# Designing a minibinder against a bacterial dUTPase

The target is a bacterial deoxyuridine 5'-triphosphate nucleotidohydrolase (dUTPase).

Target sequence: MELKVQLLSDSGTLPTRSHEGDAGLDLYAAEPAHIGPGERWQVATGIAVEIPAGHAGLVLPRSGLAQRHGISLVNAPGLIDAGYRGEVKVLLLNNDPAEIFRIKPGDRIAQLLVTPFVSVEPQQAETLSETGRGDSGFGSTGR

Starting binder sequence: MKVRITEMPDVVFIKAITDDGDRLQVRAFEHDGRTVVGTQGDRDTEENRAILAALAPLARARFEEMMARQ

This is the structural model for those sequences.
Amino acid sequence: MELKVQLLSDSGTLPTRSHEGDAGLDLYAAEPAHIGPGERWQVATGIAVEIPAGHAGLVLPRSGLAQRHGISLVNAPGLIDAGYRGEVKVLLLNNDPAEIFRIKPGDRIAQLLVTPFVSVEPQQAETLSETGRGDSGFGSTGR
Amino acid sequence: MKVRITEMPDVVFIKAITDDGDRLQVRAFEHDGRTVVGTQGDRDTEENRAILAALAPLARARFEEMMARQ
């Protein structure tokens, strides 16, 4: 299965897989940025993607940035619908209380997971069927 | 409109909150020997674009003045 990618600027970088078999594709910054302590900033990737029908794109944080620099995504996971053709942008949050997070073009700032999904039609029901779990999901010690 | 300017060693941040509650952000810093100014806001409105356009040169000037003092 192919993911069609349009490079929207000279600074756009084709998403890559760091290791064969990895689920995520690295997303690269197309622009420099400085994100202050506790601040959020949307960073452009310089790319647009064509998510295949029946699939969604999930934009996820990189664990290394989270661990070493306290970087998360405000809307993790970011959801890309199959019909979206705009630039992929990553809304980063710098959770570090004191340090600026600095981005250079070409830095890996997030990752993209393309996943199939089940399309459902919500239907109102007066009751739900019974299960062994029932409504005991919280505070239950059914071991 | 409330405006706050924060100088850090290698970046100037300007943050504004409009009367409508929109957050507008500007930052000026150095990249590849040039001053870079980034602007973002909650909503892309004509009024917010005009405010960001006014704040961008202020951030640039404050950053360049700060760097000249170092």
């Amino acid at each position: 299965m192919e993911l069609k990618v349009q490079l929207l600027s000279d600074s756009g970088t084709l998403p890559t897989r760091s290791h064969e078999g990895d689920a995520g594709l690295d997303l690269y910054a197309a622009e420099p940025a400085h994100i202050g302590p506790g601040e959020r900033w949307q960073v452009a990737t310089g790319i647009a993607v064509e998510i295949p029908a029946g699939h969604a794109g999930l934009v996820l944080p990189r664990s290394g940035l989270a661990q070493r620099h306290g970087i998360s995504l405000v809307n993790a996971p970011g959801l890309i619908d199959a019909g979206y053709r705009g630039e992929v942008k990553v809304l980063l949050l710098n959770n570090d209380p004191a340090e600026i997070f600095r981005i250079k073009p070409g830095d890996r700032i997030a990752q993209l997971l393309v996943t199939p999904f089940v399309s459902v039609e919500p239907q109102q029901a007066e009751t739900l069927s019974e299960t062994g779990r029932g409504d005991s999901g919280f505070g239950s010690t059914g071991r | 409109m409330k405006v706050r300017i924060t100088e850090m060693p290698d970046v100037v941040f300007i943050k504004a909150i409009t009367d409508d509650g929109d957050r507008l952000q500007v930052r000026a810093f150095e990249h590849d020997g040039r001053t870079v100014v980034g602007t973002q806001g909650d909503r892309d409105t004509e009024e917010n674009r005009a405010i960001l356009a006014a704040l961008a040169p202020l951030a640039r000037a404050r950053f360049e003045e700060m760097m000249a003092r170092q």

Every statement about binding here comes from a prediction of the interface, so structures and outcomes alike are computed, not measured.

## The surface around target I100 and W41

Trial 1 evaluates M8Y, in the binder's first strand. This binder is predicted to bind more strongly than the starting design. Methionine lies against target P37 and I100, whereas tyrosine keeps only I100. Binder F13 gains contact with target H34, while binder K15 and V36 stop packing against target E39 and P32, respectively. A broad, rigid ring may cover the isoleucine better than a flexible chain does. M8Y is carried forward.

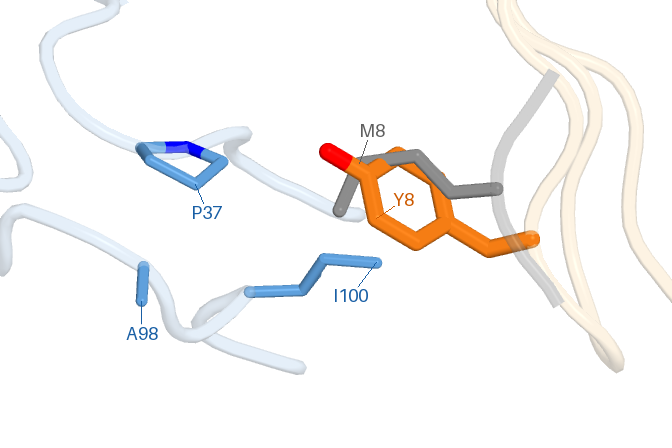
M8Y with target P37, A98 and I100, showing the old side chain in gray, the new one in orange and the target's residues in blue. These views use one predicted model apiece and draw its polar contacts as dashes; the discussion ignores those that don't recur across predictions.

Trial 2 combines Y8V, D10I and R27Q. Predicted affinity is diminished versus the best design so far. V8 loses hold of target I100, and isoleucine in the loop at position 10 cannot make aspartate's salt bridge with target R102, although binder E7 picks one up. Binder F13 also leaves target H34 and G36. In the third strand, Q27 preserves arginine's hydrogen bond to the target H34 backbone and its packing on H34 and W41. Positions 8 and 10 are thus the likelier culprits, and none of the three substitutions is kept.

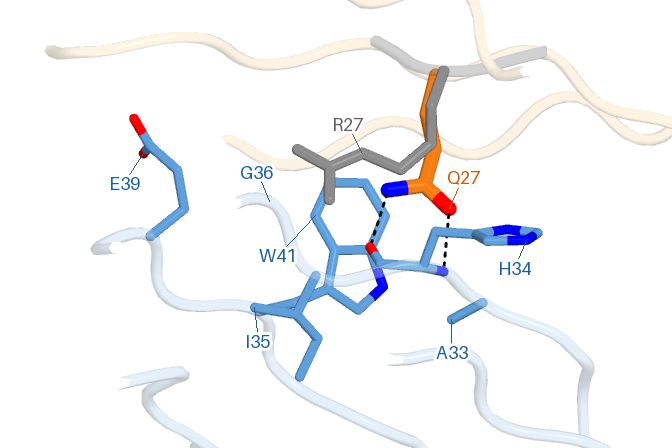
R27Q with target A33, H34, I35, G36, E39 and W41.

Trial 3 makes Q25V in the third strand and G38H and T39V in the fourth. If tested, this variant is expected to come out behind the best design so far. Valine at 25 still meets target W41 but has no polar group to replace glutamine's hydrogen bond to the target R40 backbone. Binder H38 adds packing on W41, while V39, like threonine, only grazes it. Binder R27 moves its backbone partner from target H34 to P32. The extra packing seems not to repay the disturbed hydrogen bonds, and the set is dropped.

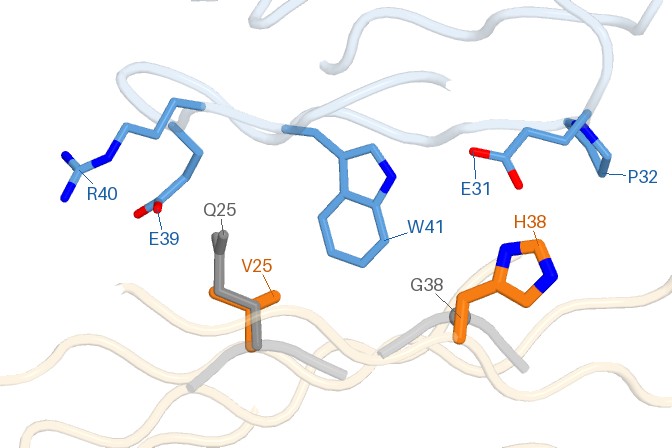
Q25V and G38H with target E31, P32, E39, R40 and W41.

## The binder's third strand and target residues 32 to 34

Trial 4 is R27E. For this variant, the predicted binding affinity improves. Glutamate, like arginine, hydrogen-bonds to the target H34 backbone and lies against H34 and W41, so the contacts do not explain the gain. They do show that the position can make these interactions without a positive charge. E27 joins Y8 in the best design so far.

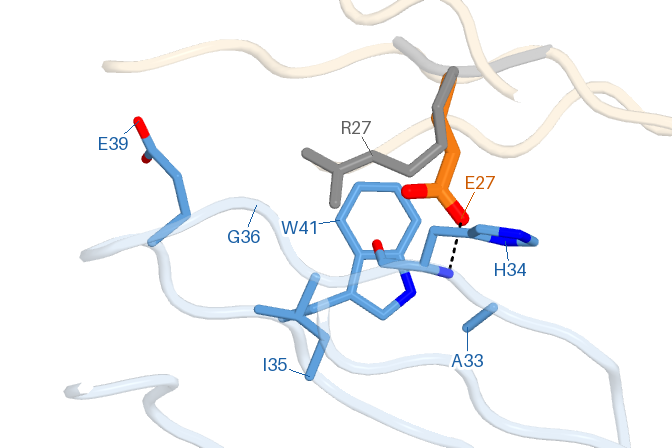
R27E with target A33, H34, I35, G36, E39 and W41.

Trial 5 is E27F, and predicted affinity goes down sharply. The phenylalanine side chain cannot hydrogen-bond to the target H34 backbone. It leaves target W41 and settles on P32, A33 and H34, the patch used by binder F29, and the binder shifts on the target. F29 loses P32, binder F13 loses target G36, and binder Q25 loses its bond to the target R40 backbone. A polar group at 27 probably helps keep the two proteins in register, so E27 stays.

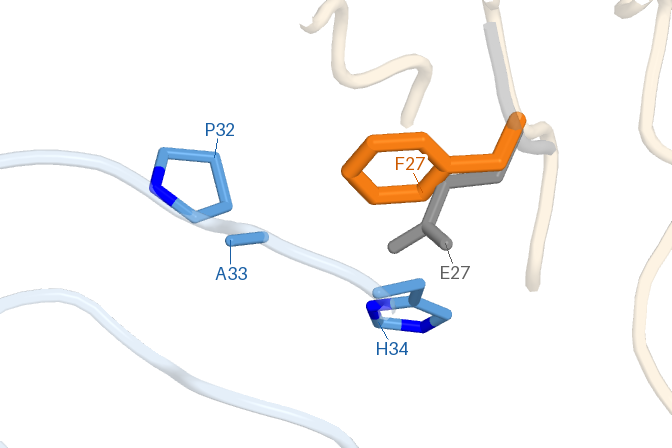
E27F with target P32, A33 and H34, the old binder laid onto the new pose.

Trial 6 puts D10E, F29W and V36T on the binder, with a large impairment as the predicted result. No reliable binding arrangement emerges, so there are no new contacts to read. The substitutions lengthen the acid that pairs with target R102, enlarge the ring that covers target P32, A33 and H34, and add a hydroxyl near P32. Any of these could upset the fit, and none is kept.

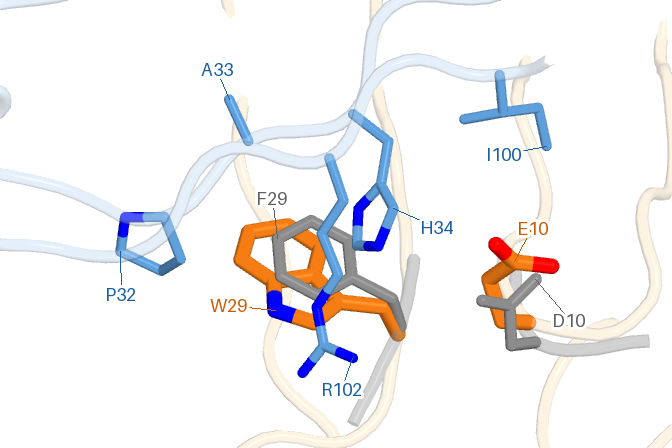
F29W and D10E with target P32, A33, H34, I100 and R102.

Trial 7 evaluates D10N, E27D and T39A. This binder is predicted to bind far more weakly than the best design so far. Neutral N10 gives up the salt bridge to target R102. D27 keeps glutamate's charge but is one carbon shorter, and it retains target W41 while losing both the packing and the hydrogen bond at H34. Binder A39 hardly meets the target, much as before, and binder Q25 loses its hydrogen bond. Charge at 10 and reach at 27 may both matter. The set is discarded.

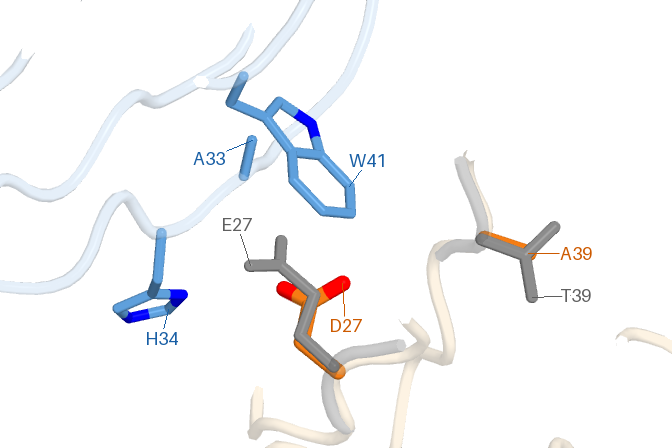
E27D and T39A with target A33, H34 and W41.

Trial 8 is F29N alone, and predicted affinity is greatly diminished. Phenylalanine spreads across target P32, A33 and H34, whereas with asparagine the binder finds no dependable placement. A small polar amide is a poor replacement for a flat, nonpolar face against proline, alanine and a histidine ring. Because nothing else is substituted, this is good evidence that F29 anchors the modelled interface, and it stays.

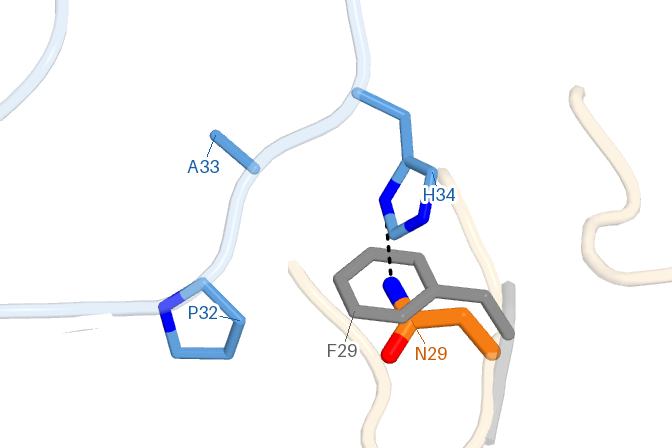
F29N with target P32, A33 and H34.

## The side facing target R40

Trial 9 combines K2R, Q25R and E27Q. If tested, it is expected to come out ahead of the best design so far. Position 2, in the first strand, has no lasting contact with the target either way. R25 trades the hydrogen bond to the target R40 backbone for packing against R40, and keeps W41. This brings two positive charges close, but arginine's long chain and flat end may offer enough surface to compensate. Q27 makes the same contacts as glutamate, so an acid is not needed for them. No one substitution can be credited, and all three are carried forward.

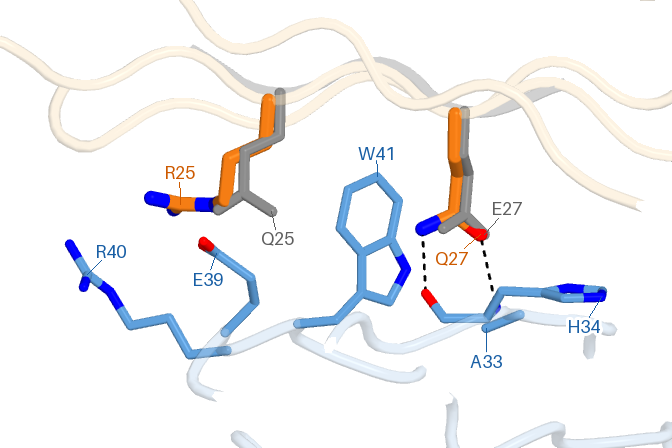
E27Q and Q25R with target A33, H34, E39, R40 and W41.

Trial 10 makes R25S, Q27P and Q40N. For this variant, the predicted binding affinity declines steeply. S25 hydrogen-bonds to target E39 but no longer covers R40 or W41. P27 keeps W41, loses H34 altogether, and is poorly suited to a strand because proline lacks a backbone NH. In the fourth strand, binder Q40 packs on target W41 and Q42 and bonds to the Q42 backbone; the shorter N40 leaves Q42 and bonds to the target R40 backbone instead. The new hydrogen bonds evidently do not offset the losses, and the set is dropped.

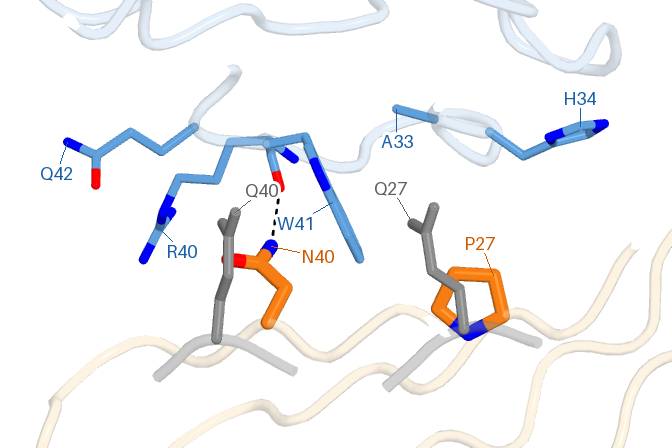
Q40N and Q27P with target A33, H34, R40, W41 and Q42.

Trial 11 brings together D10R, R23H and G38E, and predicted affinity goes down by a wide margin. Reversing the charge at 10 removes the salt bridge to target R102. H23, in the third strand, eases the like-charge pairing with target R40 but scarcely touches it. Binder E38 packs on target W41 while placing an acid near target E31, and binder F29 loses target A33. One possible repulsion is exchanged for another and an attraction is lost, which may explain the result. None is kept.

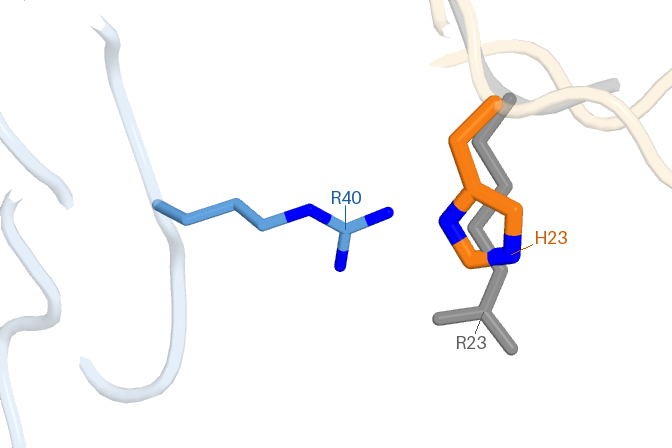
R23H with target R40.

## The binder's second strand and the loop at position 42

Trial 12 tests F13S, a probable impairment according to the prediction. In the second strand, phenylalanine spans target H34, G36 and I100. Serine leaves all three and hydrogen-bonds to target E39. Binder Y8 picks up target G36, P37 and E39, but the salt bridges from binder K15 to target E39 and from binder D42 to target R40 disappear. The ring seems both to cover the target and to keep other contacts in position, and F13 stays.

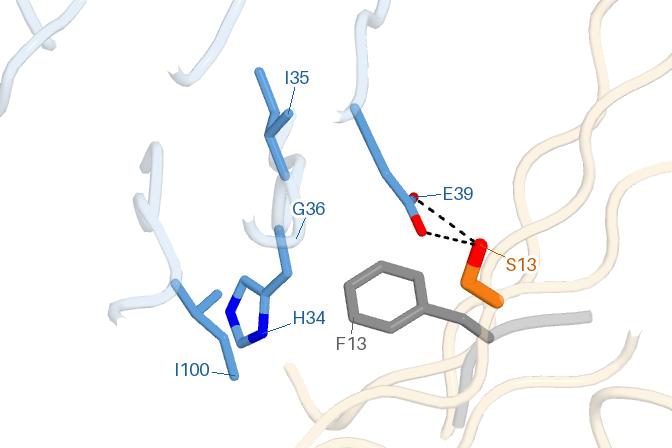
F13S with target H34, I35, G36, E39 and I100.

Trial 13 evaluates D42A, in the loop after the binder's fourth strand. This binder is predicted to bind more weakly than the best design so far. Aspartate forms a salt bridge with target R40, and alanine makes no stable contact. Binder R25 gains a bridge to target E39. The lost ion pair is one candidate cause, but alanine could also alter the loop itself. D42 is retained.

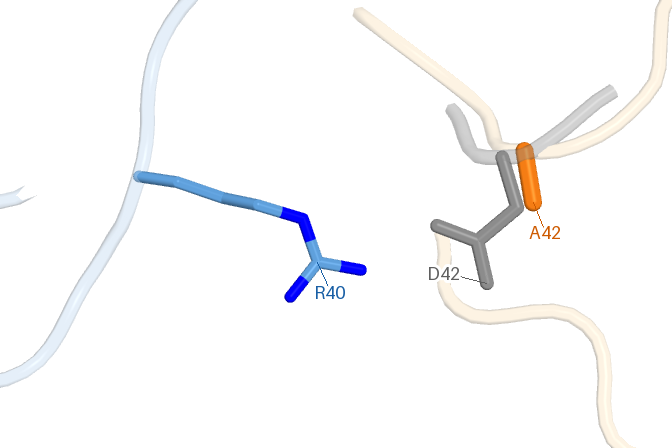
D42A with target R40.

Trial 14 combines Y8M, V11F and F13H, and predicted affinity is diminished. M8 still touches target I100. In the second strand, F11 keeps valine's contact with target H34 and adds I100. The more polar H13, however, leaves H34, G36 and I100 for target E39, and the bridge from binder D42 to target R40 is lost. A ring at 11 apparently cannot make up for replacing both Y8 and F13. The set is discarded.

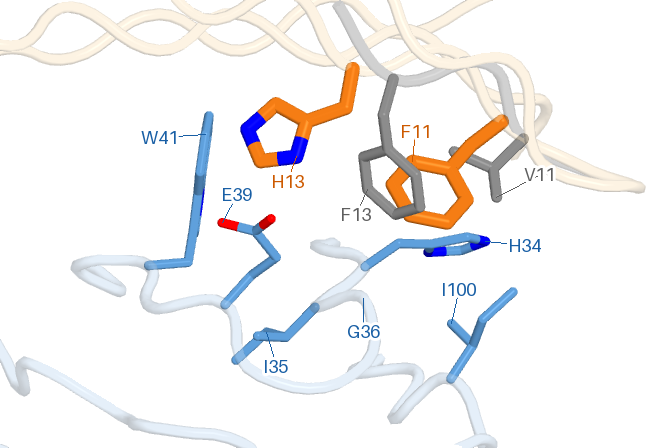
F13H and V11F with target H34, I35, G36, E39, W41 and I100.

Trial 15 makes F13W, Q27L and Q40M. If tested, this variant is expected to fall far behind the best design so far. W13 reaches target I35, G36, E39 and W41 and bonds to the H34 backbone, but it leaves I100. L27 keeps only W41. Binder M40 packs on target R40, W41 and Q42 without glutamine's hydrogen bond, and binder R25 loses W41. Broader contact is no guarantee of a better fit, and losing both glutamines' hydrogen bonds may outweigh it here. None is carried forward.

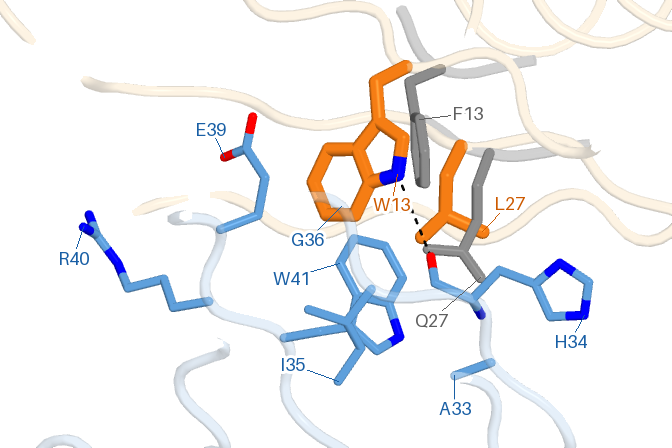
F13W and Q27L with target A33, H34, I35, G36, E39, R40 and W41.

Trial 16 combines F13N, R23Y and Q40R. For this variant, the predicted binding affinity declines greatly. N13 gives up the phenylalanine's contacts and only brushes target E39, while Y23 makes no persistent contact. The binder's new R40 preserves glutamine's interactions and adds a salt bridge to target E31. Elsewhere, binder Q27 stops packing on target H34, binder H31 leaves target P105, and binder D42 loses its bridge. Position 13 is a plausible cause, given F13S, and could mask a benefit at 40. The set is dropped.

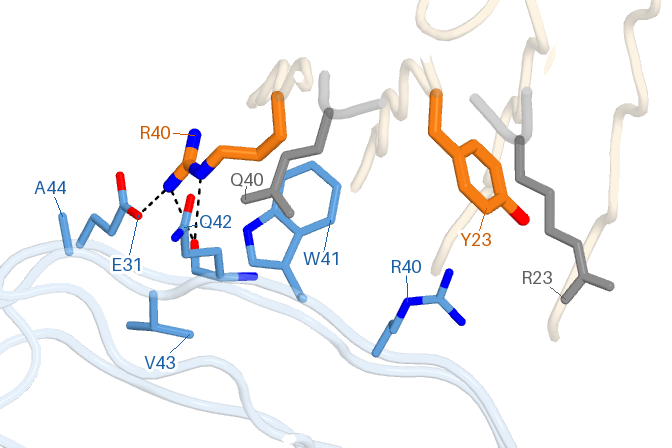
Q40R and R23Y with target E31, R40, W41, Q42, V43 and A44.

Trial 17 is D42H, and predicted affinity stays about the same. As with alanine, the salt bridge to target R40 vanishes and binder R25 pairs with target E39. That bridge is therefore not essential, and its loss alone cannot account for D42A. A polar residue may suit this loop better, but the contacts do not explain the difference. The best design so far keeps D42.

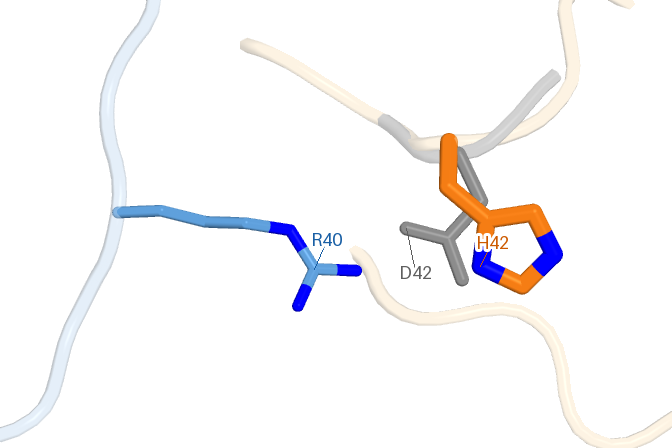
D42H with target R40.

## Binder positions 8 and 29

Trial 18 tests Y8V alone, and the prediction points to an impairment. Valine touches target I100 just as tyrosine does, so the contacts give no clear reason. Since tyrosine also outperforms methionine, the area of a ring may matter more than simply reaching I100. Y8 stays.

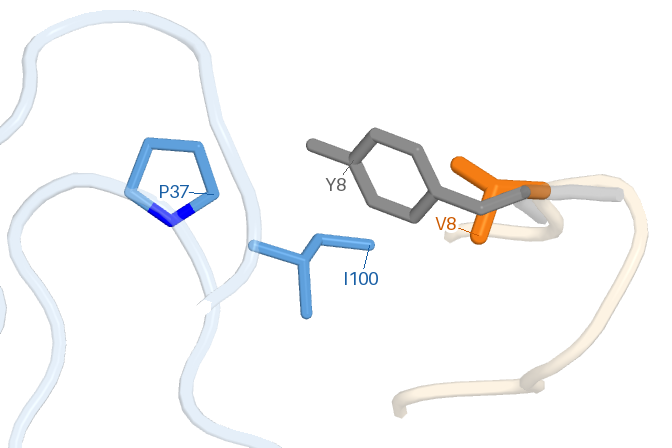
Y8V with target P37 and I100.

Trial 19 evaluates F29D. This binder is predicted to bind far more weakly than the best design so far. Aspartate touches and hydrogen-bonds to target H34 but abandons P32 and A33. As with F29N, a small polar side chain seems unable to stand in for a ring on this largely nonpolar patch. F29 is retained.

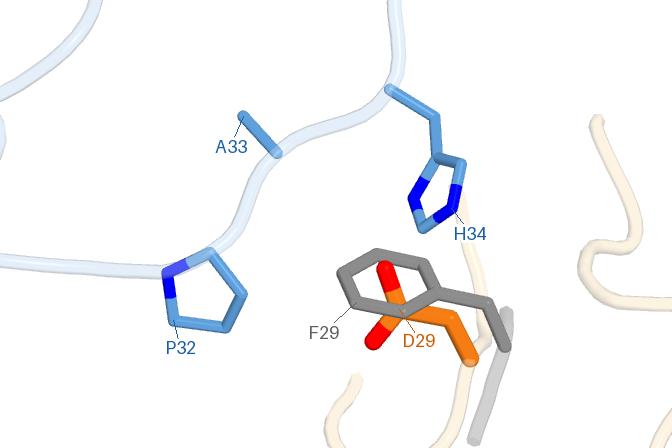
F29D with target P32, A33 and H34.

## What the target wants from a binder

The best design overall comes from trial 9 and differs from the start by K2R, M8Y, Q25R and R27Q. Its interface is modelled with confidence, and it is predicted to bind far better than the starting design.

Final binder sequence: MRVRITEYPDVVFIKAITDDGDRLRVQAFEHDGRTVVGTQGDRDTEENRAILAALAPLARARFEEMMARQ

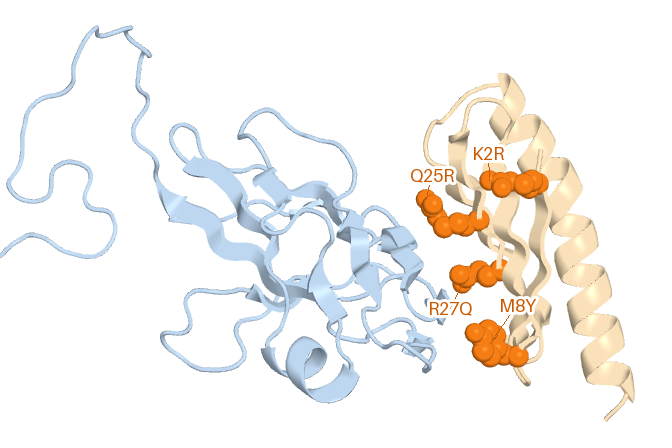
The whole final complex, with the target in pale blue, the binder in pale orange and the side chains that differ from the start as orange spheres.

The predictions favor three aromatic side chains on the binder: F29 over target P32, A33 and H34; F13 over target H34, G36 and I100; and Y8 against I100. Each is supported by single substitutions, with the largest losses at 29. At binder position 27, they favor a polar side chain long enough to hydrogen-bond to the target H34 backbone while lying against W41. Glutamate and glutamine both serve, and glutamate is predicted to do better than arginine.

Evidence from combined substitutions is less certain. It favors aspartate at binder position 10 opposite target R102, a long side chain such as arginine at 25 against target R40 and W41, and one at 40 that can bond to the target Q42 backbone. Binder position 42 accepts aspartate or histidine more readily than alanine.

The predictions argue against small polar residues at binder positions 13 and 29, valine at 8, and short or nonpolar residues at 27. They also warn against giving up the aromatic packing or the bond to the target H34 backbone for new contacts elsewhere.